Side-chain changes in a minibinder against a Capnocytophaga lipocalin-like protein

An arginine on a target loop stood out in this site, which otherwise consisted mostly of strands bearing hydrophobic and acidic side chains. The target was a lipocalin-like protein from Capnocytophaga, possibly a single domain of it, and the binder was a three-helix design of 68 residues.

Target sequence: MIFMKRIFLGATAFAALLFSSCGKNDNASTDLTGAWQLESATVAGQSQILGDCDKKTVYVFTQNQLTFHEFETNRSTRNCNYDNHVETYKIEGNLIKDANDPNGKGILFSISGNTLTLTIEENGQKETLNLKKINQAQLDAILATINNGGGNNN

Starting binder: MFYVNYYLNIAFLGVDARGYIRIRALDRAIEELAERDPDNREELERLERELEEAVDELRAIFRAARAR

This is the structural model for those sequences.
């Protein structure tokens, strides 16, 4: 009863802007560096309703590490669960891959201004995430909510 | 509910997607039953329990993959 599948907002597809002249991939790792906060997601072309916890999710790239700051709604309490992990990554063309797992499919990425777009395809199903770049103060503010009023596990 | 972090972890860590597919199916089944027969608490609770177990199993798989 609590589940919202999606909102039909009409898909204004700003993420479809093509950078056909964005041809230099030797800057990809430098452009990727920073913190990126989840803003929106689509599954099979359908916009998804993100909860307040989901929107706290941040991926932080350094030159060779990817930190996942994962927030999700606890189904029982409705508070935000938090978990994190750090992985070593490499860039292979337009793919972000686990540096230690050649069998991984990787995550297709593109950057346009302050928007990171991640695309994942599995079993013919495509998921697209759009993330906005945030600064350190914004990241610190998000991380300060762990175990504060926004959610907690006991 | 959208499970954004699970799909990204499957792709990055090279984990089999079948656990995620099952979680999505259970979530849909719960939603459909809640719409159709919201007073069927026994079945809704059973499906919720099954979903929790599937989520816990997938999270354990992610932890094992990260520990390598």
């Amino acid at each position: 009863m609590i589940f919202m599948k999606r909102i039909f907002l009409g898909a204004t597809a700003f993420a479809a802007l093509l950078f056909s002249s964005c041809g230099k991939n030797d800057n990809a790792s430098t452009d990727l560096t920073g913190a990126w906060q989840l803003e929106s997601a689509t599954v099979a072309g359908q916009s998804q309703i993100l909860g307040d916890c989901d929107k706290k999710t941040v991926y932080v790239f350094t030159q060779n590490q990817l930190t996942f700051h994962e927030f999700e709604t606890n189904r029982s309490t409705r508070n935000c669960n938090y978990d994190n992990h750090v992985e070593t990554y490499k860039i292979e063309g337009n793919l972000i891959k686990d540096a230690n797992d050649p069998n991984g499919k990787g995550i297709l990425f593109s950057i346009s201004g302050n928007t990171l777009t991640l695309t994942i395809e599995e079993n013919g199903q495509k998921e697209t995430l759009n993330l906005k770049k945030i600064n350190q103060a914004q990241l610190d503010a998000i991380l300060a909510t762990i175990n504060n009023g926004g959610g907690n596990n006991n | 509910m959208f499970y954004v972090n699970y799909y990204l972890n499957i792709a990055f860590l090279g984990v089999d997607a079948r656990g995620y597919i099952r979680i999505r199916a259970l979530d849909r089944a719960i939603e459909e039953l809640a719409e159709r027969d919201p007073d069927n608490r026994e079945e809704l609770e059973r499906l919720e329990r099954e979903l929790e177990e599937a989520v816990d199993e997938l999270r354990a798989i992610f932890r094992a993959a990260r520990a390598r």

All structures and outcomes here were computed, and none was measured in an experiment. Each mutant was made from the baseline, the best binder up to that point, and compared with it.

With p.Asn9Gln in helix 1, predicted binding was weaker. Binder Asn9 had hydrogen-bonded to target Glu70 and His85, whereas glutamine kept the Glu70 bond and only rested against His85. The extra methylene probably put the amide out of position to serve both partners.

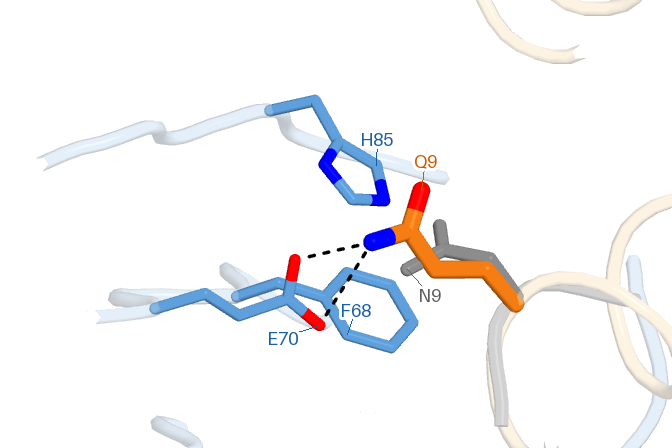
The p.Asn9Gln change near target Phe68, Glu70 and His85, with the old side chain gray, the new one orange and target residues blue. The close-ups each come from a single predicted structure, whose polar contacts are dashed; a bond that most other predictions lack is treated as absent in the text.

Combining p.Asn5Lys, p.Leu8Val and p.Asn9Val in helix 1 was predicted to diminish binding. The lysine exchanged a hydrogen bond to target Tyr59 for a salt bridge with Asp54. Binder Val8 no longer reached target Phe68 or Ile120, and Val9 could not make the asparagine's hydrogen bonds. Any of these losses could have contributed.

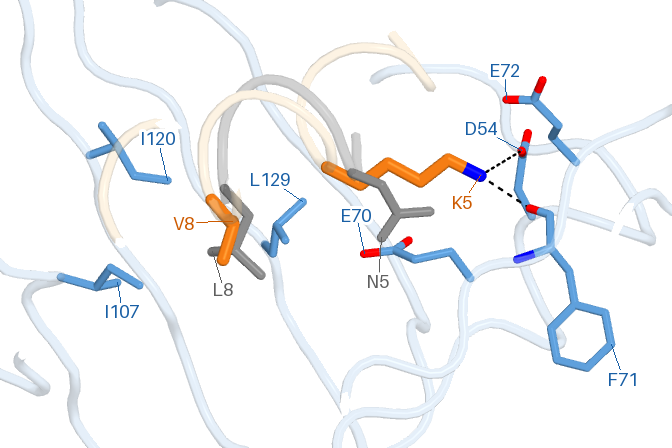
The p.Leu8Val and p.Asn5Lys changes, with target Asp54, Phe71, Ile107 and Ile120.

The mutant carrying p.Asn5Ile, p.Leu8Phe and p.Phe12Glu had far weaker predicted binding. It could not be placed reliably, so its contacts were unknown. Binder Phe12, in helix 1, had lain among target Leu66, Phe68, Tyr89 and Ile107, beside acidic Glu87 and Asp98. A carboxylate would plausibly suit that pocket poorly, although this change was not tested alone.

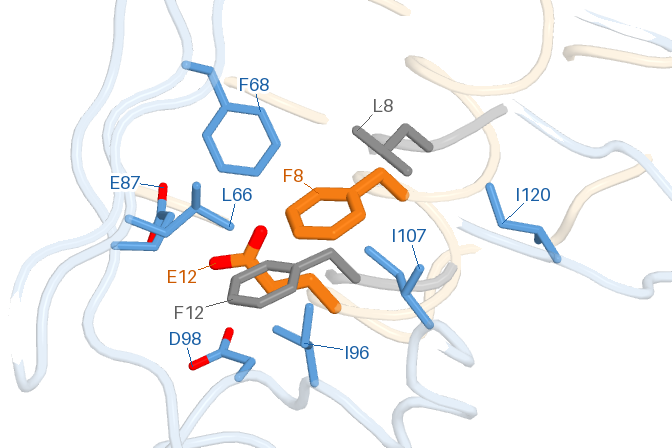
The p.Leu8Phe and p.Phe12Glu changes laid onto the earlier pose, with target Leu66, Phe68, Glu87, Asp98 and Ile107.

In helix 1, p.Tyr6Phe left predicted binding about the same and was not kept. Removing the hydroxyl ended both the hydrogen bond and the packing with target Glu72, suggesting that this contact added little in the starting design.

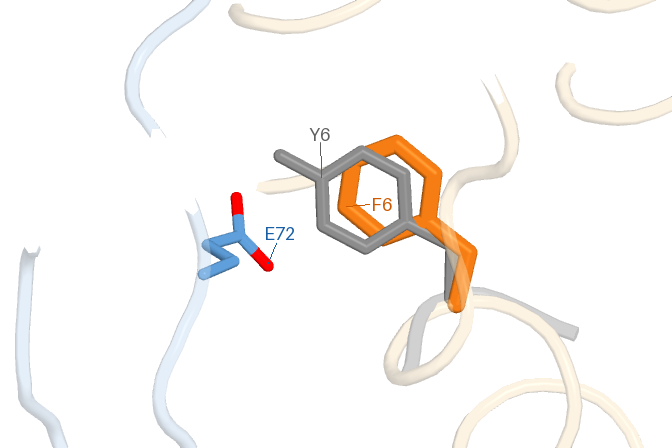
The p.Tyr6Phe change beside target Glu72.

After p.Val4Phe, at the start of helix 1, predicted binding was weaker. Valine had touched target Leu38 and Leu129, while the ring met Leu38, Leu50 and Asp54. Binder Phe2 lost its contacts with target Ala41, Val43 and Leu50, so the two rings may have competed for room.

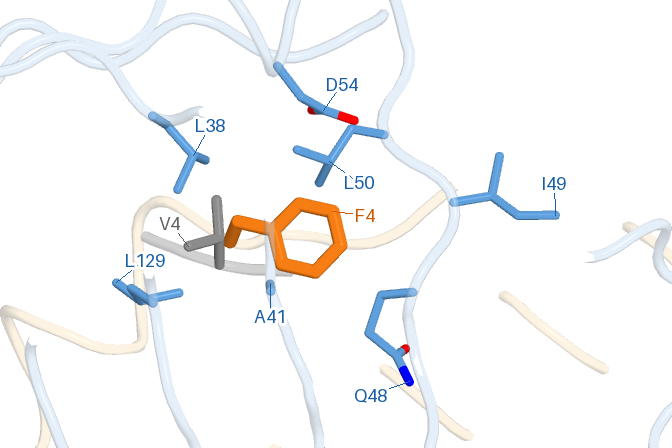
The p.Val4Phe change among target Leu38, Leu50, Asp54 and Leu129.

The helix 2 change p.Ala34Glu made no appreciable difference to predicted binding, and the baseline stayed. Neither side chain had a lasting contact with the target, consistent with a position outside the interface.

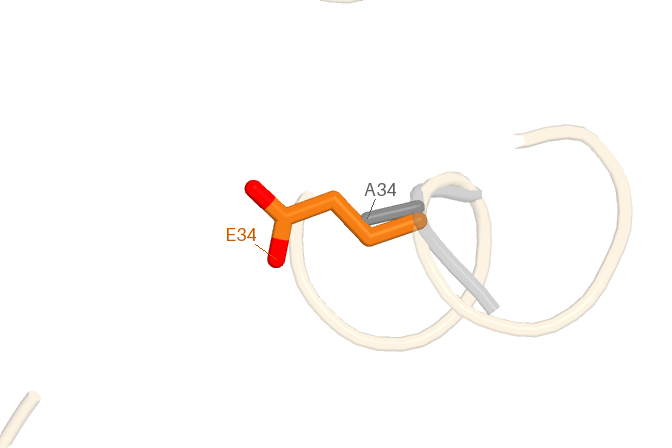
The p.Ala34Glu change, with the old binder laid onto the new pose and no target residue near enough to draw.

Together, p.Met1Glu, p.Phe2Asn and p.Asn5His were predicted to boost binding, and this mutant became the baseline. In the binder's opening loop, Glu1 hydrogen-bonded to target Thr73 and formed a salt bridge with Arg78, despite lying near acidic Asp54. Binder Asn2 gave up much of the ring's packing but bonded to the backbone of target Ile49. In helix 1, His5 bonded to target Glu72, where asparagine had bonded to Tyr59. Polar pairing may suit this edge of the site, but no single change could be credited.

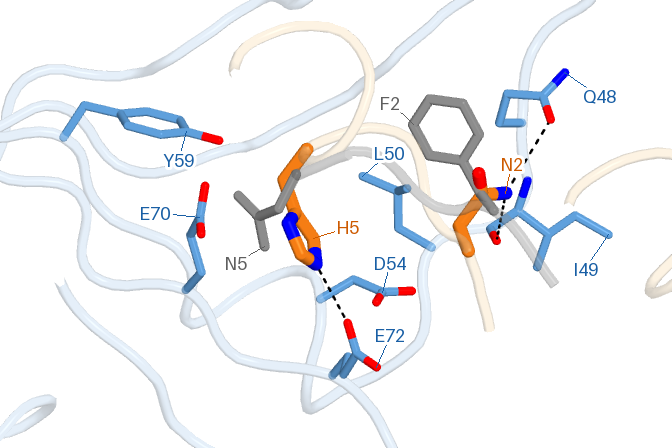
The p.Phe2Asn and p.Asn5His changes, with target Ile49, Leu50, Tyr59, Glu70 and Glu72.

With p.Arg66Ile in helix 3, predicted binding was stronger, and the change was carried forward. Arginine had lain against target His85 and Glu87 without forming a salt bridge, and isoleucine touched only His85. A compact nonpolar group apparently suited the histidine ring better than a long, charged one.

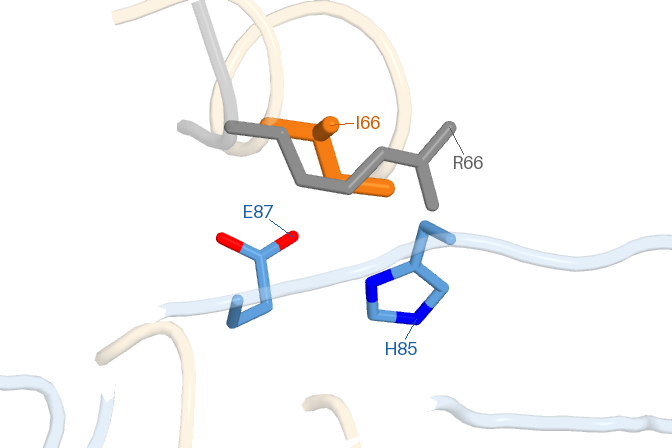
The p.Arg66Ile change beside target His85 and Glu87.

The combination of p.His5Phe, p.Tyr6Phe and p.Arg59Leu was predicted to diminish binding greatly. Target Glu72 lost its hydrogen bonds from binder His5 and Tyr6 and its salt bridge with Arg59 of helix 3. The Tyr6 change alone had been tolerated earlier, which pointed to the other changes or to the combined loss of the carboxylate's partners.

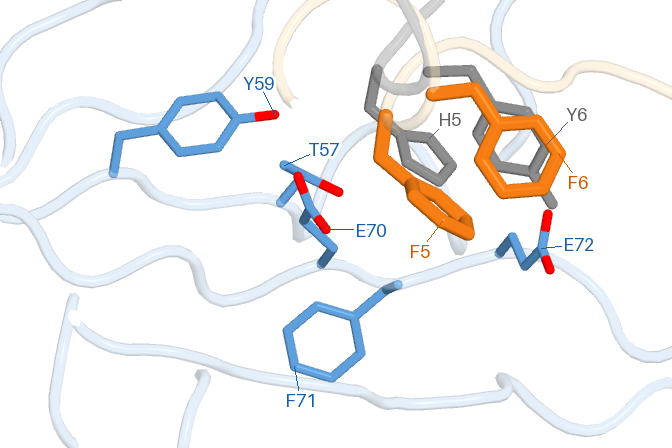
The p.His5Phe and p.Tyr6Phe changes near target Glu70 and Glu72.

For p.Asn9His, predicted binding was far weaker. The helix 1 histidine bonded to target Glu70 but not to His85. Glutamine and valine had also lost the His85 bond, supporting the idea that asparagine had the size and polarity to bridge both residues.

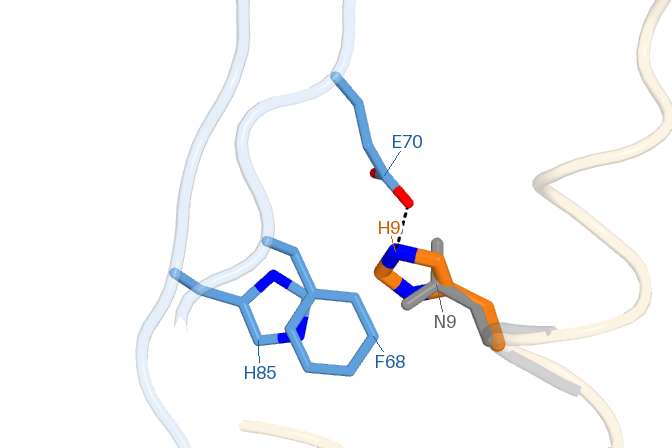
The p.Asn9His change with target Phe68, Glu70 and His85.

In helix 3, p.Ile66His weakened predicted binding. Histidine still touched target His85 and added a hydrogen bond to Glu87, so the contacts alone did not explain the result. As with arginine, the cost of taking a polar group out of water may have outweighed its interactions.

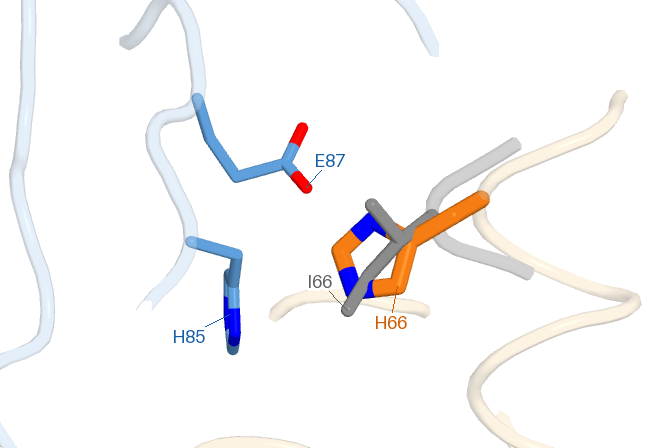
The p.Ile66His change next to target His85 and Glu87.

A mutant with p.Asn2Phe, p.His5Lys and p.Ile66Arg showed much weaker predicted binding. The lysine and arginine formed salt bridges with target Glu72 and Asp83, respectively, but the loop phenylalanine lost the bond to the target's Ile49 backbone. Restoring Arg66 undid an earlier gain and probably explained part of the decline.

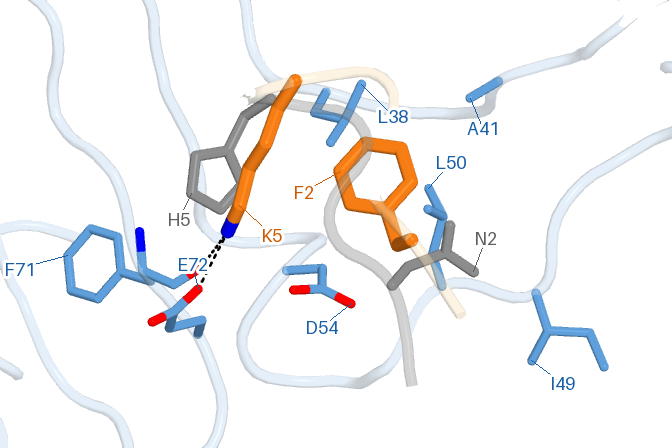
The p.Asn2Phe and p.His5Lys changes, with target Ile49, Leu50, Phe71 and Glu72.

The p.Val4Arg change was predicted to diminish binding sharply. Valine had rested on target Ala41, whereas arginine paired with Glu72 and approached the like charge of target Arg75. Binder His5 lost its hold on Glu72. Taken with the phenylalanine mutant, this suggested that large side chains at the start of helix 1 disturbed their neighbours.

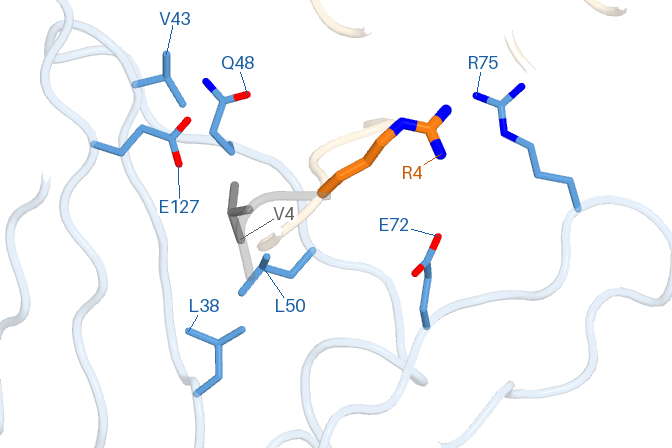
The p.Val4Arg change with target Leu38, Leu50, Glu72 and Arg75.

With p.Arg24Thr and p.Asp27Trp in helix 2 and p.Arg63Tyr in helix 3, predicted binding was far weaker. The threonine lost the arginine's contacts with target Val43 and Gln48, and the tryptophan gave up a salt bridge to target Arg75. The tyrosine reduced a salt bridge with target Asp83 to a hydrogen bond. Lost charge pairing was a likely cause, though the changes were not separated.

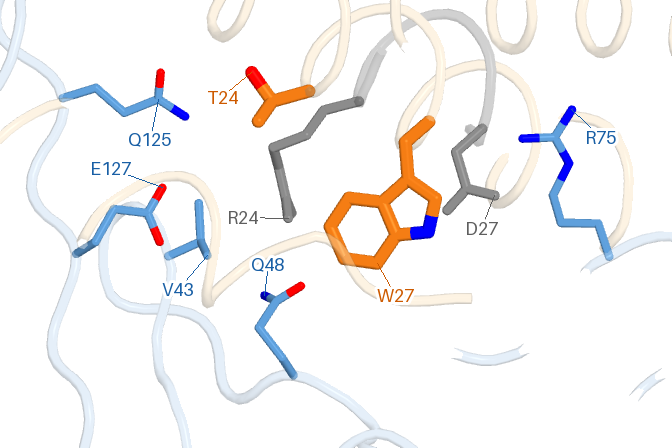
The p.Arg24Thr and p.Asp27Trp changes near target Val43, Gln48, Arg75 and Gln125.

Introducing p.Asn2His, p.Glu52Asp and p.Arg59Gln gave weaker predicted binding. The loop histidine lay against target Asp54 in place of Ile49 and Leu50. In helix 3, glutamine lost the salt bridge to target Glu72, while position 52 had no regular target contact either way. Binder positions 2 and 59 were therefore the likelier causes.

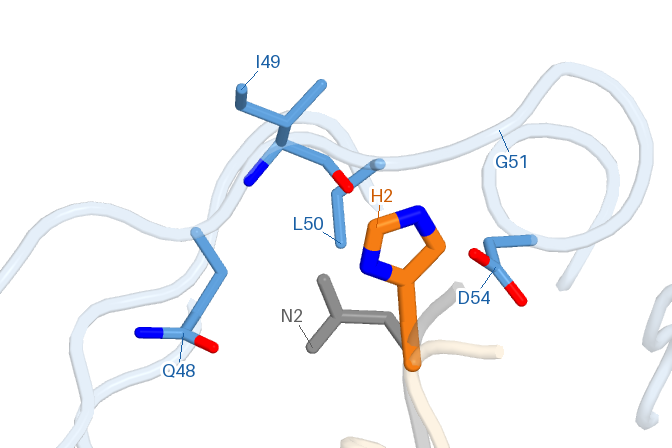
The p.Asn2His change beside target Ile49, Leu50 and Asp54.

The helix 3 change p.Leu51Gly made predicted binding much weaker. Leucine had packed against target Arg75, which glycine only grazed. The leucine may have supported the arginine's aliphatic stem, and glycine could also have loosened the helix.

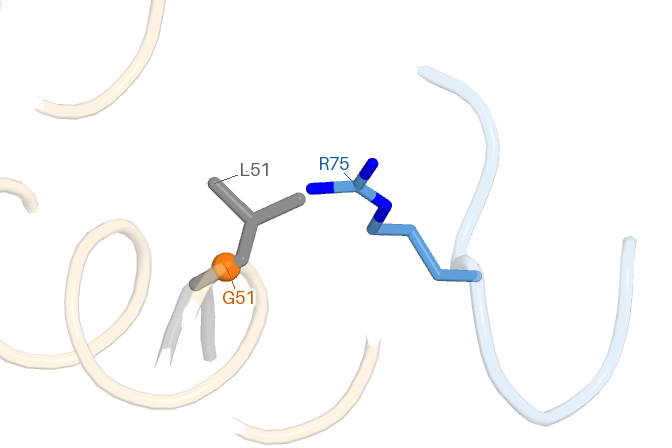
The p.Leu51Gly change beside target Arg75.

In helix 1, p.Tyr7Ala was predicted to boost binding and entered the baseline. Tyrosine had lain against target Ile120, Glu122 and Glu127 and bonded to the Glu122 backbone, yet alanine scarcely reached them. Binder Leu8 meanwhile traded target Phe68 for Leu129. The contacts did not readily explain the gain, although removing the ring may have let the helix settle better.

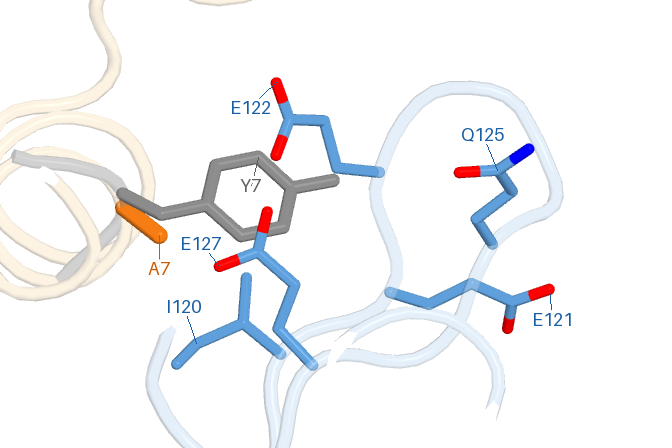
The p.Tyr7Ala change with target Ile120, Glu122 and Glu127.

After p.Ala11Arg, also in helix 1, predicted binding was weaker. Alanine had fitted against target Ile120, with a backbone hydrogen bond to Gly106. Arginine gained a salt bridge to target Glu122 but came close to positive Lys105, and binder His5 lost contact with target Glu72. Repulsion or bulk may have outweighed the new pairing.

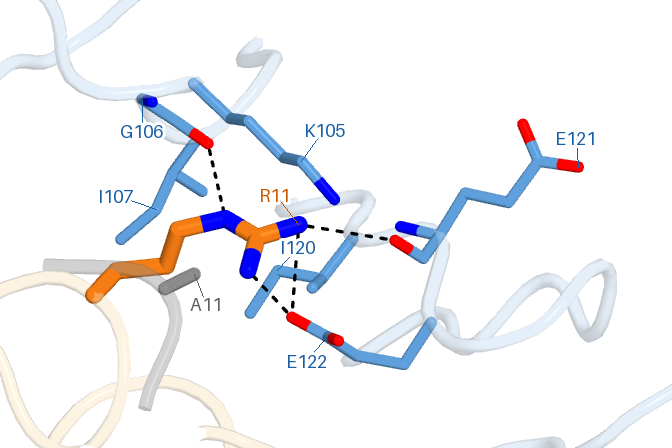
The p.Ala11Arg change among target Lys105, Gly106, Ile120 and Glu122.

The opening-loop change p.Tyr3Asp was predicted to diminish binding greatly. Tyrosine had only brushed target Arg75, whereas aspartate placed a negative charge near target Glu72. Binder Asn2 also lost its bond to target Ile49, suggesting that repulsion had shifted the loop.

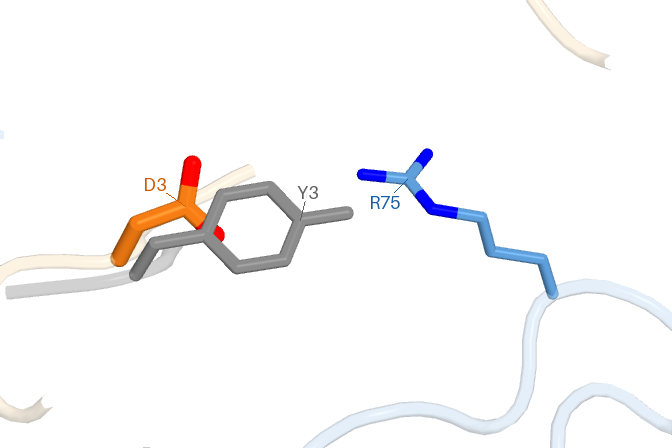
The p.Tyr3Asp change near target Arg75.

The best design carried p.Met1Glu, p.Phe2Asn, p.Asn5His, p.Tyr7Ala and p.Arg66Ile. Its predicted binding was far stronger than that of the starting binder, and its interface was modelled with confidence.

Final binder: ENYVHYALNIAFLGVDARGYIRIRALDRAIEELAERDPDNREELERLERELEEAVDELRAIFRAAIAR

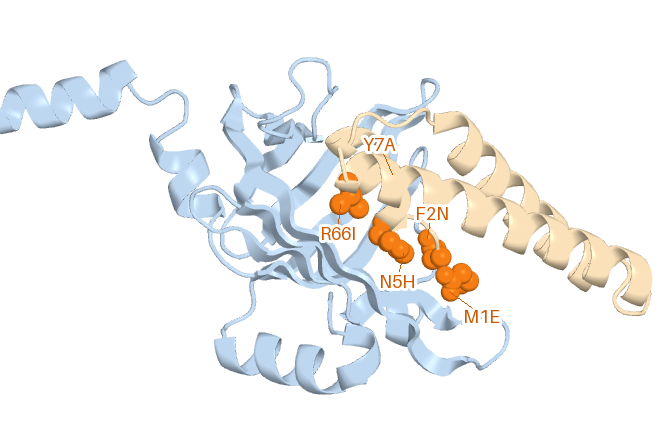
The whole final complex, with the target pale blue, the binder pale orange and side chains that differ from the start as orange spheres.

Overall, the predictions favored a binder whose helix 1 set hydrophobic Leu8 and Phe12 against the target's strands, although neither was changed alone. Beside them, they favored Asn9 bridging target Glu70 and His85, hydrogen-bond donors such as His5 facing target Glu72, and small side chains at binder positions 4, 7 and 11. At the edges, the preferred design paired binder Asn2 with the target's Ile49 backbone, Arg59 with target Glu72 and Asp83, and nonpolar Ile66 with target His85. It surrounded target Arg75 with acidic Asp27 and Glu48 and aliphatic Leu51.

The predictions disfavored bulk at binder position 4, an acid at 3, arginine at 11, glycine at 51, and combinations that stripped polar partners from target Glu72 or Arg75. An added salt bridge or hydrogen bond was not enough to strengthen predicted binding when existing contacts were lost along with it.